# Side-chain changes at the interface between a nanobody and a TonB-dependent receptor

A site that mixes exposed hydrocarbon with polar groups poses a double problem: a binder has to cover the nonpolar surface while replacing the hydrogen bonds that buried polar atoms would otherwise make with water. The target here, a TonB-dependent receptor from Alphaproteobacteria (possibly a single domain of it), presented such a mixture along a helix and a neighbouring strand. All structures and mutational effects described below came from computation, and none from experiment.

Target sequence: MRASSTDPLSQFTVDVVFFSGTEQFATETYQVSATTWYMAEQQALHMSVGSAYDNSRIPDLSRTANVRAA

Starting nanobody: EVQLLESGGGEVQPGGSLRLSCAASGFTVSSYYMSWYRQAPGKQREWVSYILSDGSTNYAESVKGRFTISRDNAKNTLYLQMSSLRAEDTAVYYCAKNDVSDSPGGLRMSPPVWGQGTLVTVKP

In silico complex, binder last:
């Protein structure tokens, strides 16, 4: 039996907004279990790599993750 | 020039083990967020694991307890130790260098730098 972590998991709703250059063109929302909001944002960014919006044909593609307030 | 070269893929029976390597050049592995992804035929690329610059790790639920990400700073190399392999683990595995930074709109990520991939086949 493994001892439990001292850092409890919380549930976060994280919006990932996709950009082509400075133009926002899509948003995906993820439910993420993580110890901190910062870890939740990191997790959502990694999950977004599987998105249909993560398309190599989109010029200057980038994305941002932000934990949604309550 | 940033380059990533995966190796160590091959055919393995269910329950077997493989260790994937990702040799990096043009940057220091321990200074960046590094990750493994995989893409099975006909599916979108999915995240497997990451290691942060501070050494913290995380795993997709489907591989947790079976896969271990690590790095060797002296060799500038990222590893994925895979054990208890299953047919559903069959995929091309890619290592990636992630560029993640704070921004006014949240935590920002540019497209990862990808390796060429290494094929793992778990025979039925």
């Amino acid at each position: 039996m493994r001892a439990s972590s001292t850092d409890p998991l919380s549930q976060f709703t994280v919006d990932v907004v996709f950009f082509s250059g400075t133009e926002q063109f899509a948003t995906e929302t993820y439910q993420v279990s993580a110890t901190t909001w910062y870890m939740a944002e990191q997790q959502a960014l990694h999950m977004s790599v599987g998105s249909a919006y993560d398309n190599s044909r989109i010029p200057d593609l980038s994305r941002t993750a932000n934990v949604r307030a309550a | 020039e940033v380059q990533l070269l995966e190796s160590g893929g091959g055919e393995v029976q269910p329950g077997g083990s493989l260790r994937l390597s990702c040799a990096a050049s043009g940057f220091t592995v321990s200074s960046y967020y590094m990750s493994w992804y995989r893409q099975a035929p006909g599916k979108q690329r999915e995240w497997v694991s990451y290691i942060l610059s501070d050494g913290s790790t995380n795993y997709a639920e489907s591989v947790k307890g079976r896969f271990t990400i690590s790095r060797d700073n002296a060799k500038n190399t990222l590893y994925l130790q895979m054990s208890s392999l299953r047919a559903e683990d069959t995929a091309v595995y890619y290592c990636a260098k992630n560029d993640v930074s704070d921004s006014p709109g949240g935590l920002r990520m540019s497209p990862p730098v990808w390796g060429q991939g290494t094929l793992v086949t778990v025979k039925p």

Residues were numbered sequentially along each chain, without an antibody numbering scheme. In the starting model, binder Y33 in CDR1, Y50, L52 and N58 in CDR2, and framework residues Y37, W47 and W114 met the target helix between Y38 and V49. In CDR3, binder L107 and M109 laid their side chains against that helix while their backbones hydrogen-bonded to the target strand.

Each step mutated the template, meaning the best design up to that point. Mutations were carried forward only if the variant ranked higher.

## Step 1: N98D

The CDR3 mutation N98D ranked higher than the starting design and was kept. Binder N98 had only grazed target H46, whereas D98 hydrogen-bonded to it, plausibly because a carboxylate is a good acceptor for an imidazole NH. Binder Y37 gave up its own hydrogen bond to that histidine, and binder M109 gained packing against target V49.

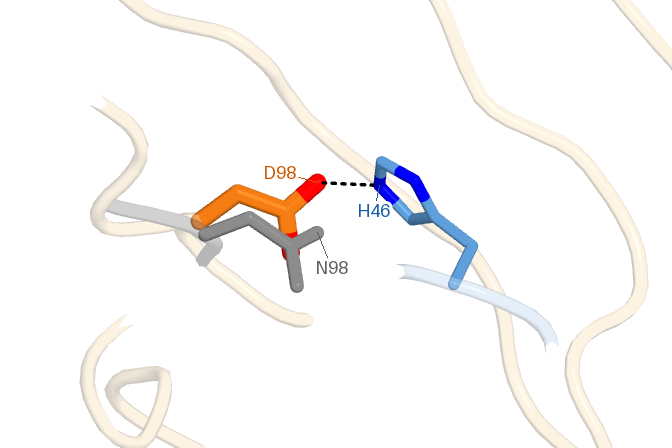
N98D beside target H46, with the old side chain in gray, the new one in orange and the target in blue. Throughout, dashed lines are the polar contacts of just the one model drawn; some don't hold up in repeat predictions, and the text doesn't count them.

## Step 2: D102L and L107G

With D102L and L107G in CDR3, the design ranked far lower. Binder L107 had rested against target Y38, E41, Q42 and L45, while binder D102 merely brushed Y38. The variant could not be placed reliably. Glycine removed the whole leucine side chain and probably loosened the loop, although the two mutations were not separated.

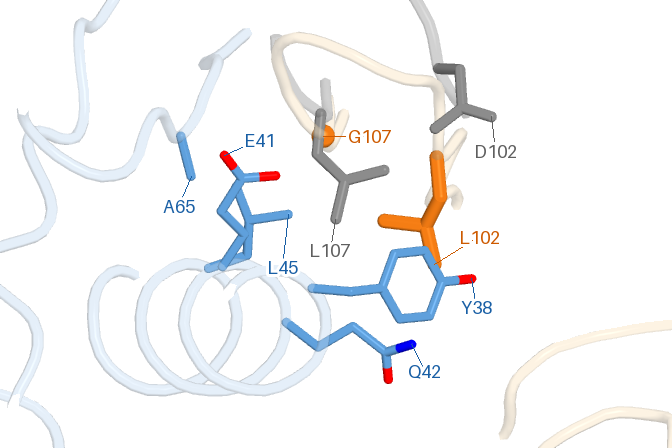
L107G and D102L with target Y38, E41, Q42, L45 and A65.

## Step 3: S56Y

S56Y in CDR2 made the nanobody far less likely to bind, by the model. Binder S56 had made only marginal contact with target R2, and the tyrosine variant gave no dependable pose. The ring may have been hard to accommodate, but the contacts did not explain so large a loss.

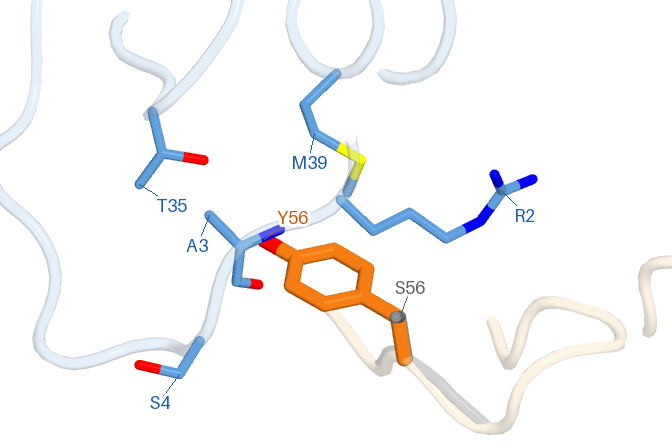
S56Y laid onto the template's pose, near target R2, A3, S4, T35 and M39.

## Step 4: D54Y and L107H

The modelled interaction became much weaker with D54Y and L107H. Binder D54 had scarcely reached target R2, whereas binder L107 was well seated on the helix. No reliable complex emerged. A flat, polar imidazole may have been a poor substitute for leucine beside target Y38 and L45, though the new CDR2 tyrosine could also have contributed.

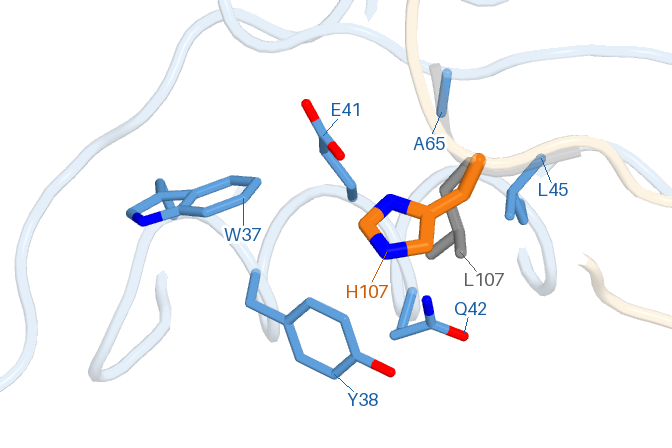
L107H among target W37, Y38, E41, Q42, L45 and A65.

## Step 5: V100I

V100I in CDR3 strengthened the modelled interaction and joined D98 in the template. Binder V100 had fallen just short of packing with target Q42 and L45, and isoleucine packed against both. The extra carbon appeared to fill a small gap while preserving the nonpolar, β-branched character of valine.

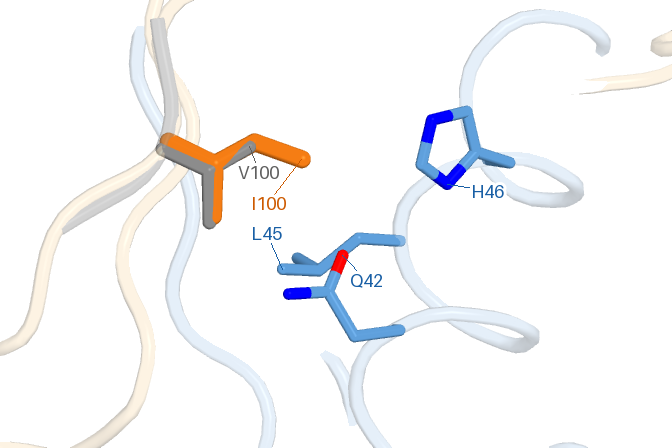
V100I with target Q42, L45 and H46.

## Step 6: Y50T and M109F

Y50T together with M109F ranked far below the template. Binder Y50 had covered target M39, Q42 and H46, and binder M109 had lain among target L45, V49 and R63. The variant's placement was uncertain. Threonine lacks the reach of tyrosine, and phenylalanine cannot bend as methionine does, so either mutation could have spoiled the fit.

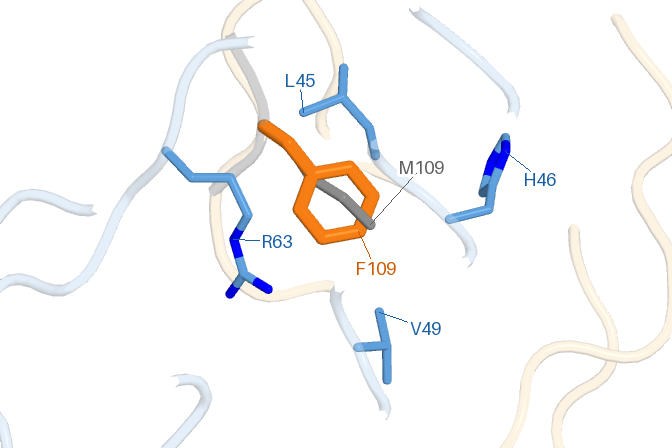
M109F with target L45, H46, V49 and R63.

## Step 7: L107Y and M109V

By the model, binding was far less likely after L107Y and M109V. Both original binder residues had packed against target L45, and their backbones had bonded to target A65 and R63, respectively. No trustworthy pose was found. Enlarging one side chain and shortening the other may have prevented CDR3 from meeting helix and strand at once.

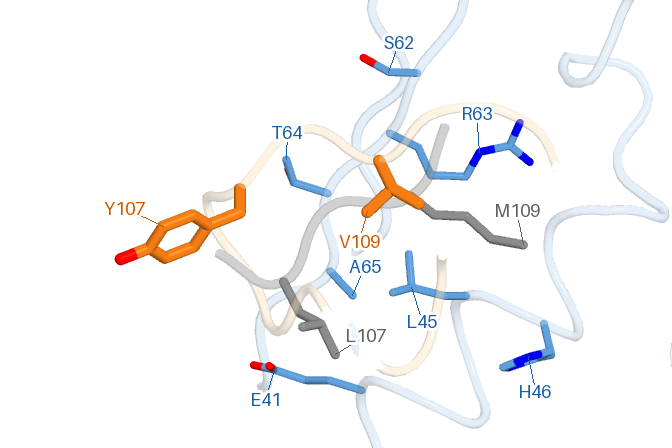
L107Y and M109V superposed on the template's pose, with target E41, L45, H46 and S62 to A65.

## Step 8: I100N, D102L and L107Y

The triple mutation I100N, D102L and L107Y greatly weakened the modelled interaction. Binder I100 and L107 had both packed against target Q42 and L45, while binder D102 was peripheral. A polar amide and a bulky phenol probably suited that shared patch less well, but without a reliable structure or single mutants the loss could not be apportioned.

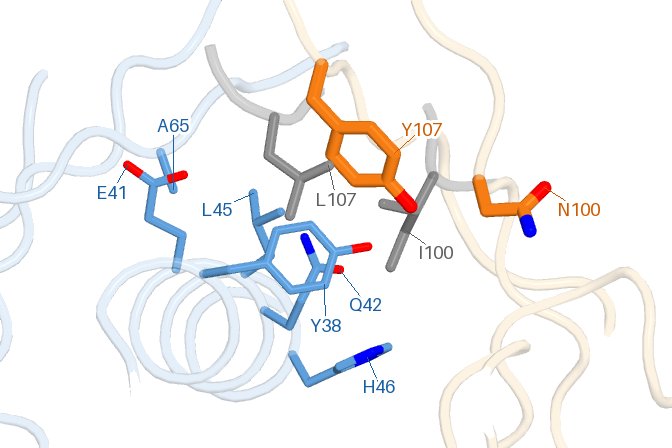
L107Y and I100N with target Y38, E41, Q42, L45, H46 and A65.

## Step 9: L52F and G105A

Combining L52F with G105A gave a much lower rank. Binder residue 52 had no persistent target contact in either the template or the variant, and binder A105 retained the glycine's backbone hydrogen bond to target N66. The contacts therefore left the result unexplained; strain within either loop was one possibility.

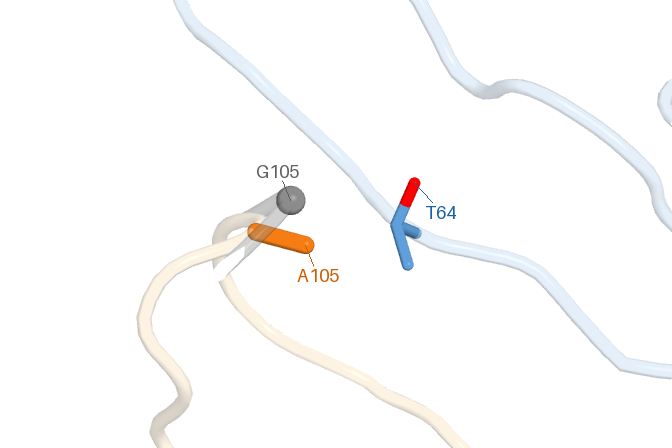
G105A near target T64.

## Step 10: D54S and N58D

D54S and N58D in CDR2 made binding more likely, by the model, and both entered the template. Binder D58 preserved the asparagine's hydrogen bond to target Q43 and added packing against M39 and Q43, while binder S54 lost a faint contact with target R2. Elsewhere, binder R108 gained packing against target S62, and binder S35 lost a hydrogen bond to target H46. The closer fit at position 58 was a plausible cause, but neither mutation was tested alone.

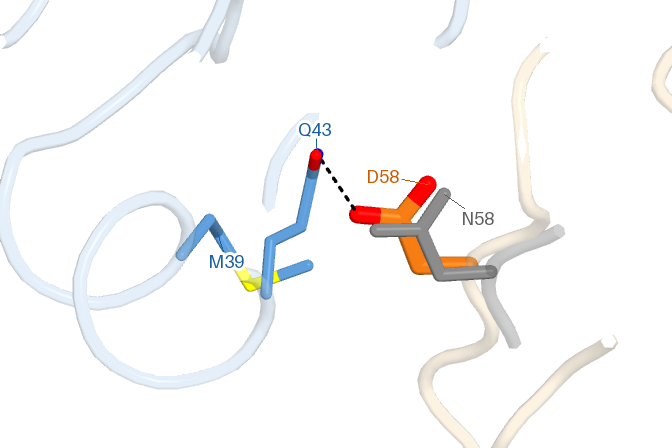
N58D with target M39 and Q43.

## Step 11: S56W

S56W ranked lower than the new template. Where the binder's serine had hardly touched target R2, tryptophan packed against R2, A3 and M39, but binder R108 lost its packing with target S62. Accommodating the indole may have shifted the nanobody, so that added local contact came at a cost elsewhere.

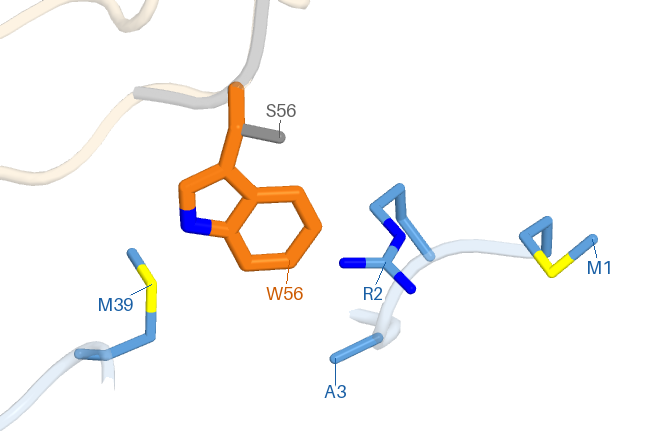
S56W with target M1, R2, A3 and M39.

## Step 12: S56I

S56I left the rank essentially unchanged, so the template retained serine. Binder I56 packed against target M39 in place of the slight contact with R2, and binder P111 settled against target L61, with no net benefit. Shape seemed to matter more than size alone at position 56: isoleucine was tolerated, and tyrosine had fared worse than the larger tryptophan.

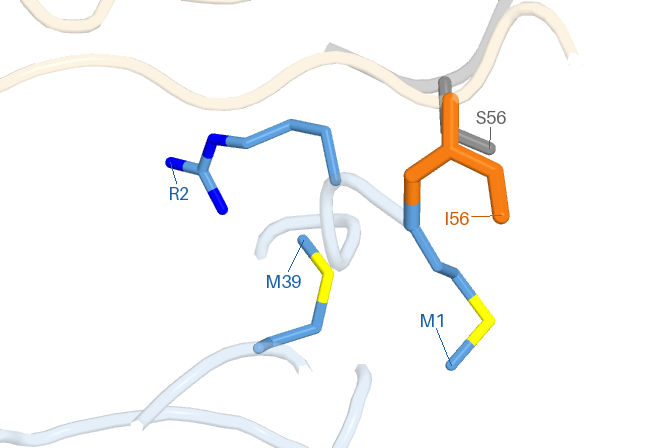
S56I with target M1, R2 and M39.

## Step 13: G105N

The modelled interaction weakened with G105N. The backbone hydrogen bond from this binder position to target N66 survived, but nearby binder R108 no longer packed against target S62. Glycine adopts backbone angles that are costly for most residues, and a loop relying on that freedom would be consistent with both this result and step 9.

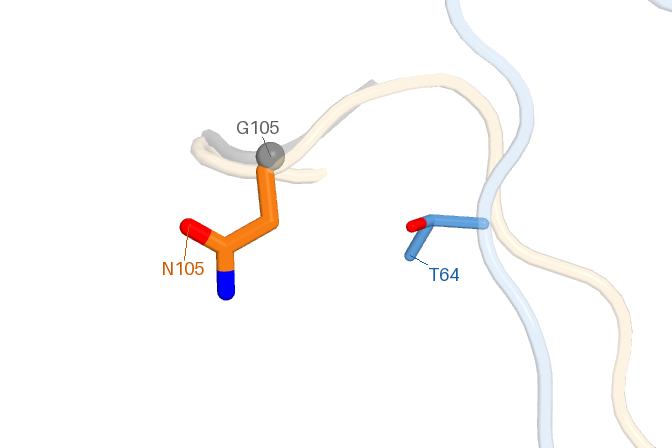
G105N near target T64.

## Step 14: M109V

M109V alone ranked far lower. Binder M109 had spanned target L45 and V49 on the helix and R63 on the strand, and the valine variant had no well-defined pose. Valine is also hydrophobic, so its shorter reach or β-branching was the likely problem. This mutation might have sufficed for the loss in step 7.

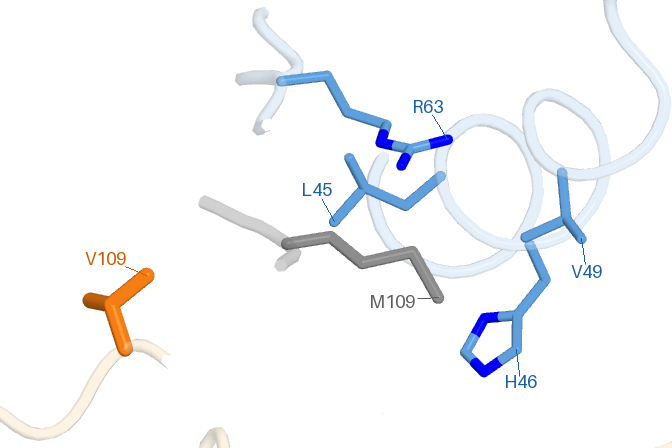
M109V laid onto the template's pose, with target L45, H46, V49 and R63.

## Step 15: Y33D and G105N

A variant carrying Y33D and G105N was much less likely to bind, by the model. Binder Y33 had hydrogen-bonded to target Y38 and packed against Q42, and the backbone of binder G105 had bonded to target N66. The new contacts could not be established. G105N was already unfavourable alone; the larger drop could have reflected Y33D or the particular pairing.

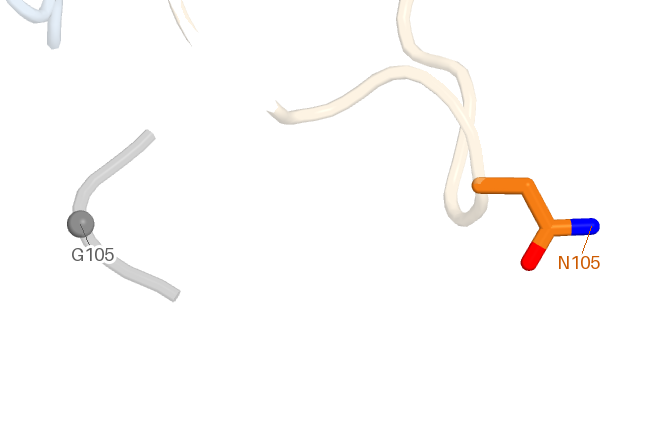
G105N superposed on the template's pose, with no target residue near enough to be drawn.

## Step 16: M109T

M109T sharply weakened the modelled interaction. No credible pose replaced the one in which binder M109 packed against target L45, V49 and R63. Threonine resembles valine in shape but carries a hydroxyl, and their shared outcome suggested that this position needed a long, flexible side chain.

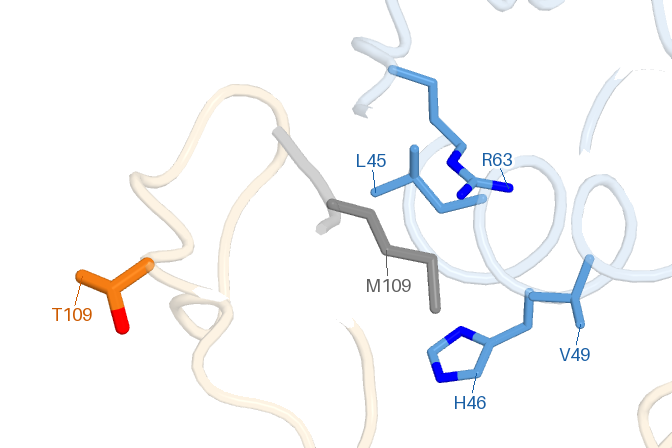
M109T laid onto the template's pose, beside target L45, H46, V49 and R63.

## Step 17: S103D, L107N and P111G

The rank fell steeply with S103D, L107N and P111G. Binder S103 and P111 had only skimmed target T64 and L61, respectively, so binder L107 had the most packing to lose. The complex could not be modelled with confidence. A polar residue at 107 was a reasonable suspect, although the added charge or a more mobile backbone could also have mattered.

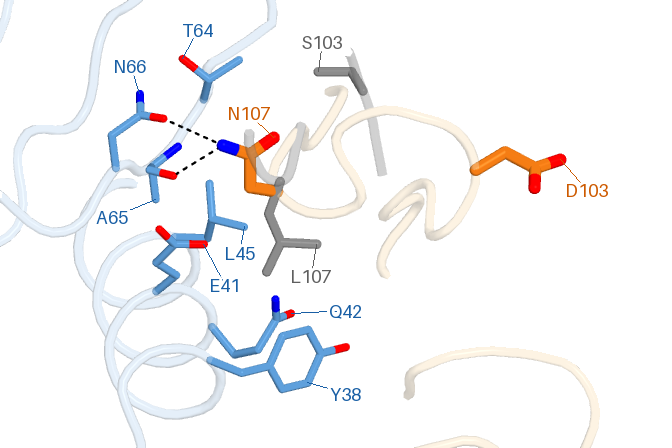
L107N and S103D with target Y38, E41, Q42, L45 and T64 to N66.

## Step 18: Y33D, S56I and D102P

Y33D, S56I and D102P together ranked higher, and all three were adopted. Binder D33 lost the tyrosine's hydrogen bond to target Y38 and kept only slight contact with Q42. Binder I56 packed against target M39, and binder residue 102 had no lasting contact before or after. Binder L52 gained packing against target Y38 and binder L107 a backbone hydrogen bond to target E41, while binder R108 lost its packing with target S62.

S56I had been neutral alone, and Y33D had belonged to an unfavourable pair. Proline may have stiffened CDR3 in a useful shape, or removing the tyrosine may have let neighbouring residues resettle, but no single mutation could be credited.

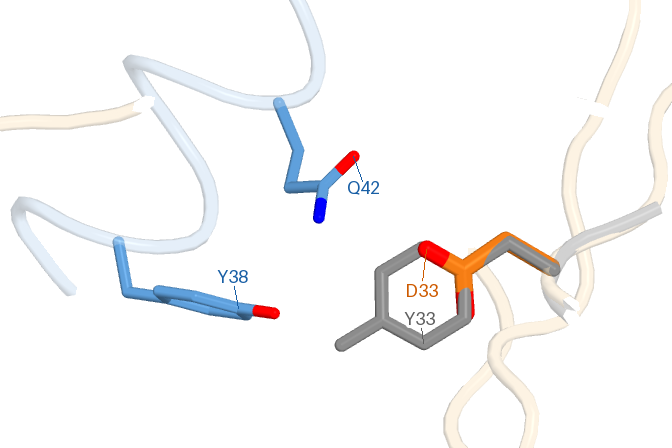
Y33D with target Y38 and Q42.

## Step 19: I100H

I100H made binding far less likely, by the model. Binder I100 had packed against target L45, whereas histidine only brushed Q42 and H46. Binder L107 lost its packing and hydrogen bond with target E41, and binder M109 lost contact with target V49. Binder R108 gained packing against target S62 and a hydrogen bond to the backbone of target G21, which did not compensate. The polar ring appeared to unsettle the nonpolar cluster of CDR3.

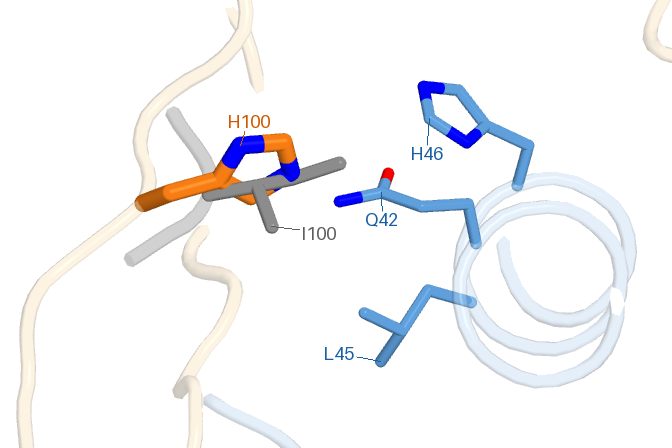
I100H with target Q42, L45 and H46.

## The design with Y33D, D54S, S56I, N58D, N98D, V100I and D102P

The template from step 18 was the best design overall. It ranked far higher than the starting nanobody, and its interface was predicted with confidence.

Final sequence: EVQLLESGGGEVQPGGSLRLSCAASGFTVSSYDMSWYRQAPGKQREWVSYILSSGITDYAESVKGRFTISRDNAKNTLYLQMSSLRAEDTAVYYCAKDDISPSPGGLRMSPPVWGQGTLVTVKP

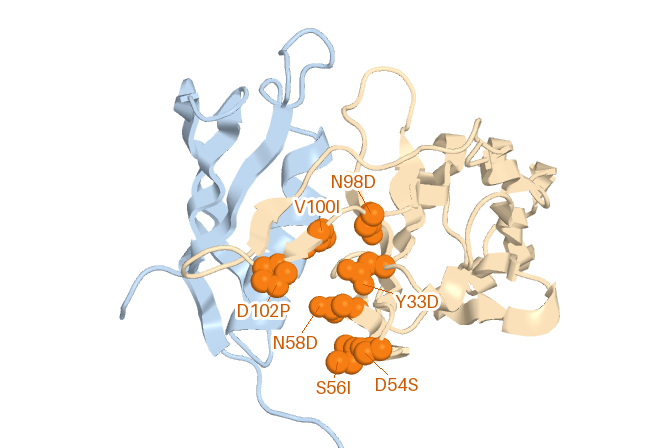
The whole final complex, with the target in pale blue, the binder in pale orange and side chains that differ from the start as orange spheres.

## What the predictions favoured

The predictions favoured a nonpolar CDR3 cluster of binder I100, L107 and M109 around target L45. Isoleucine did better than valine or histidine at 100, and methionine far better than short, β-branched residues at 109. Every variant lacking L107 ranked far lower, although each also carried other mutations. Alongside this cluster, the backbones of binder G105, L107 and M109 bonded to target N66, A65 and R63, and binder R108 hydrogen-bonded to target S62.

Along the helix, binder Y37, W47, Y50 and W114 supplied aromatic packing, though their individual importance was not tested. Aspartate was preferred to asparagine at binder position 98, facing target H46. It was also favoured at 58, facing target Q43, as part of a double mutation.

The predictions argued against aromatic residues at binder position 56, against replacing G105, and against shortening the CDR3 cluster's side chains or exchanging them for polar groups or rings. Additional contact did not guarantee a higher rank, and the gains that could be traced to a single mutation came from small adjustments to residues already within reach of the helix.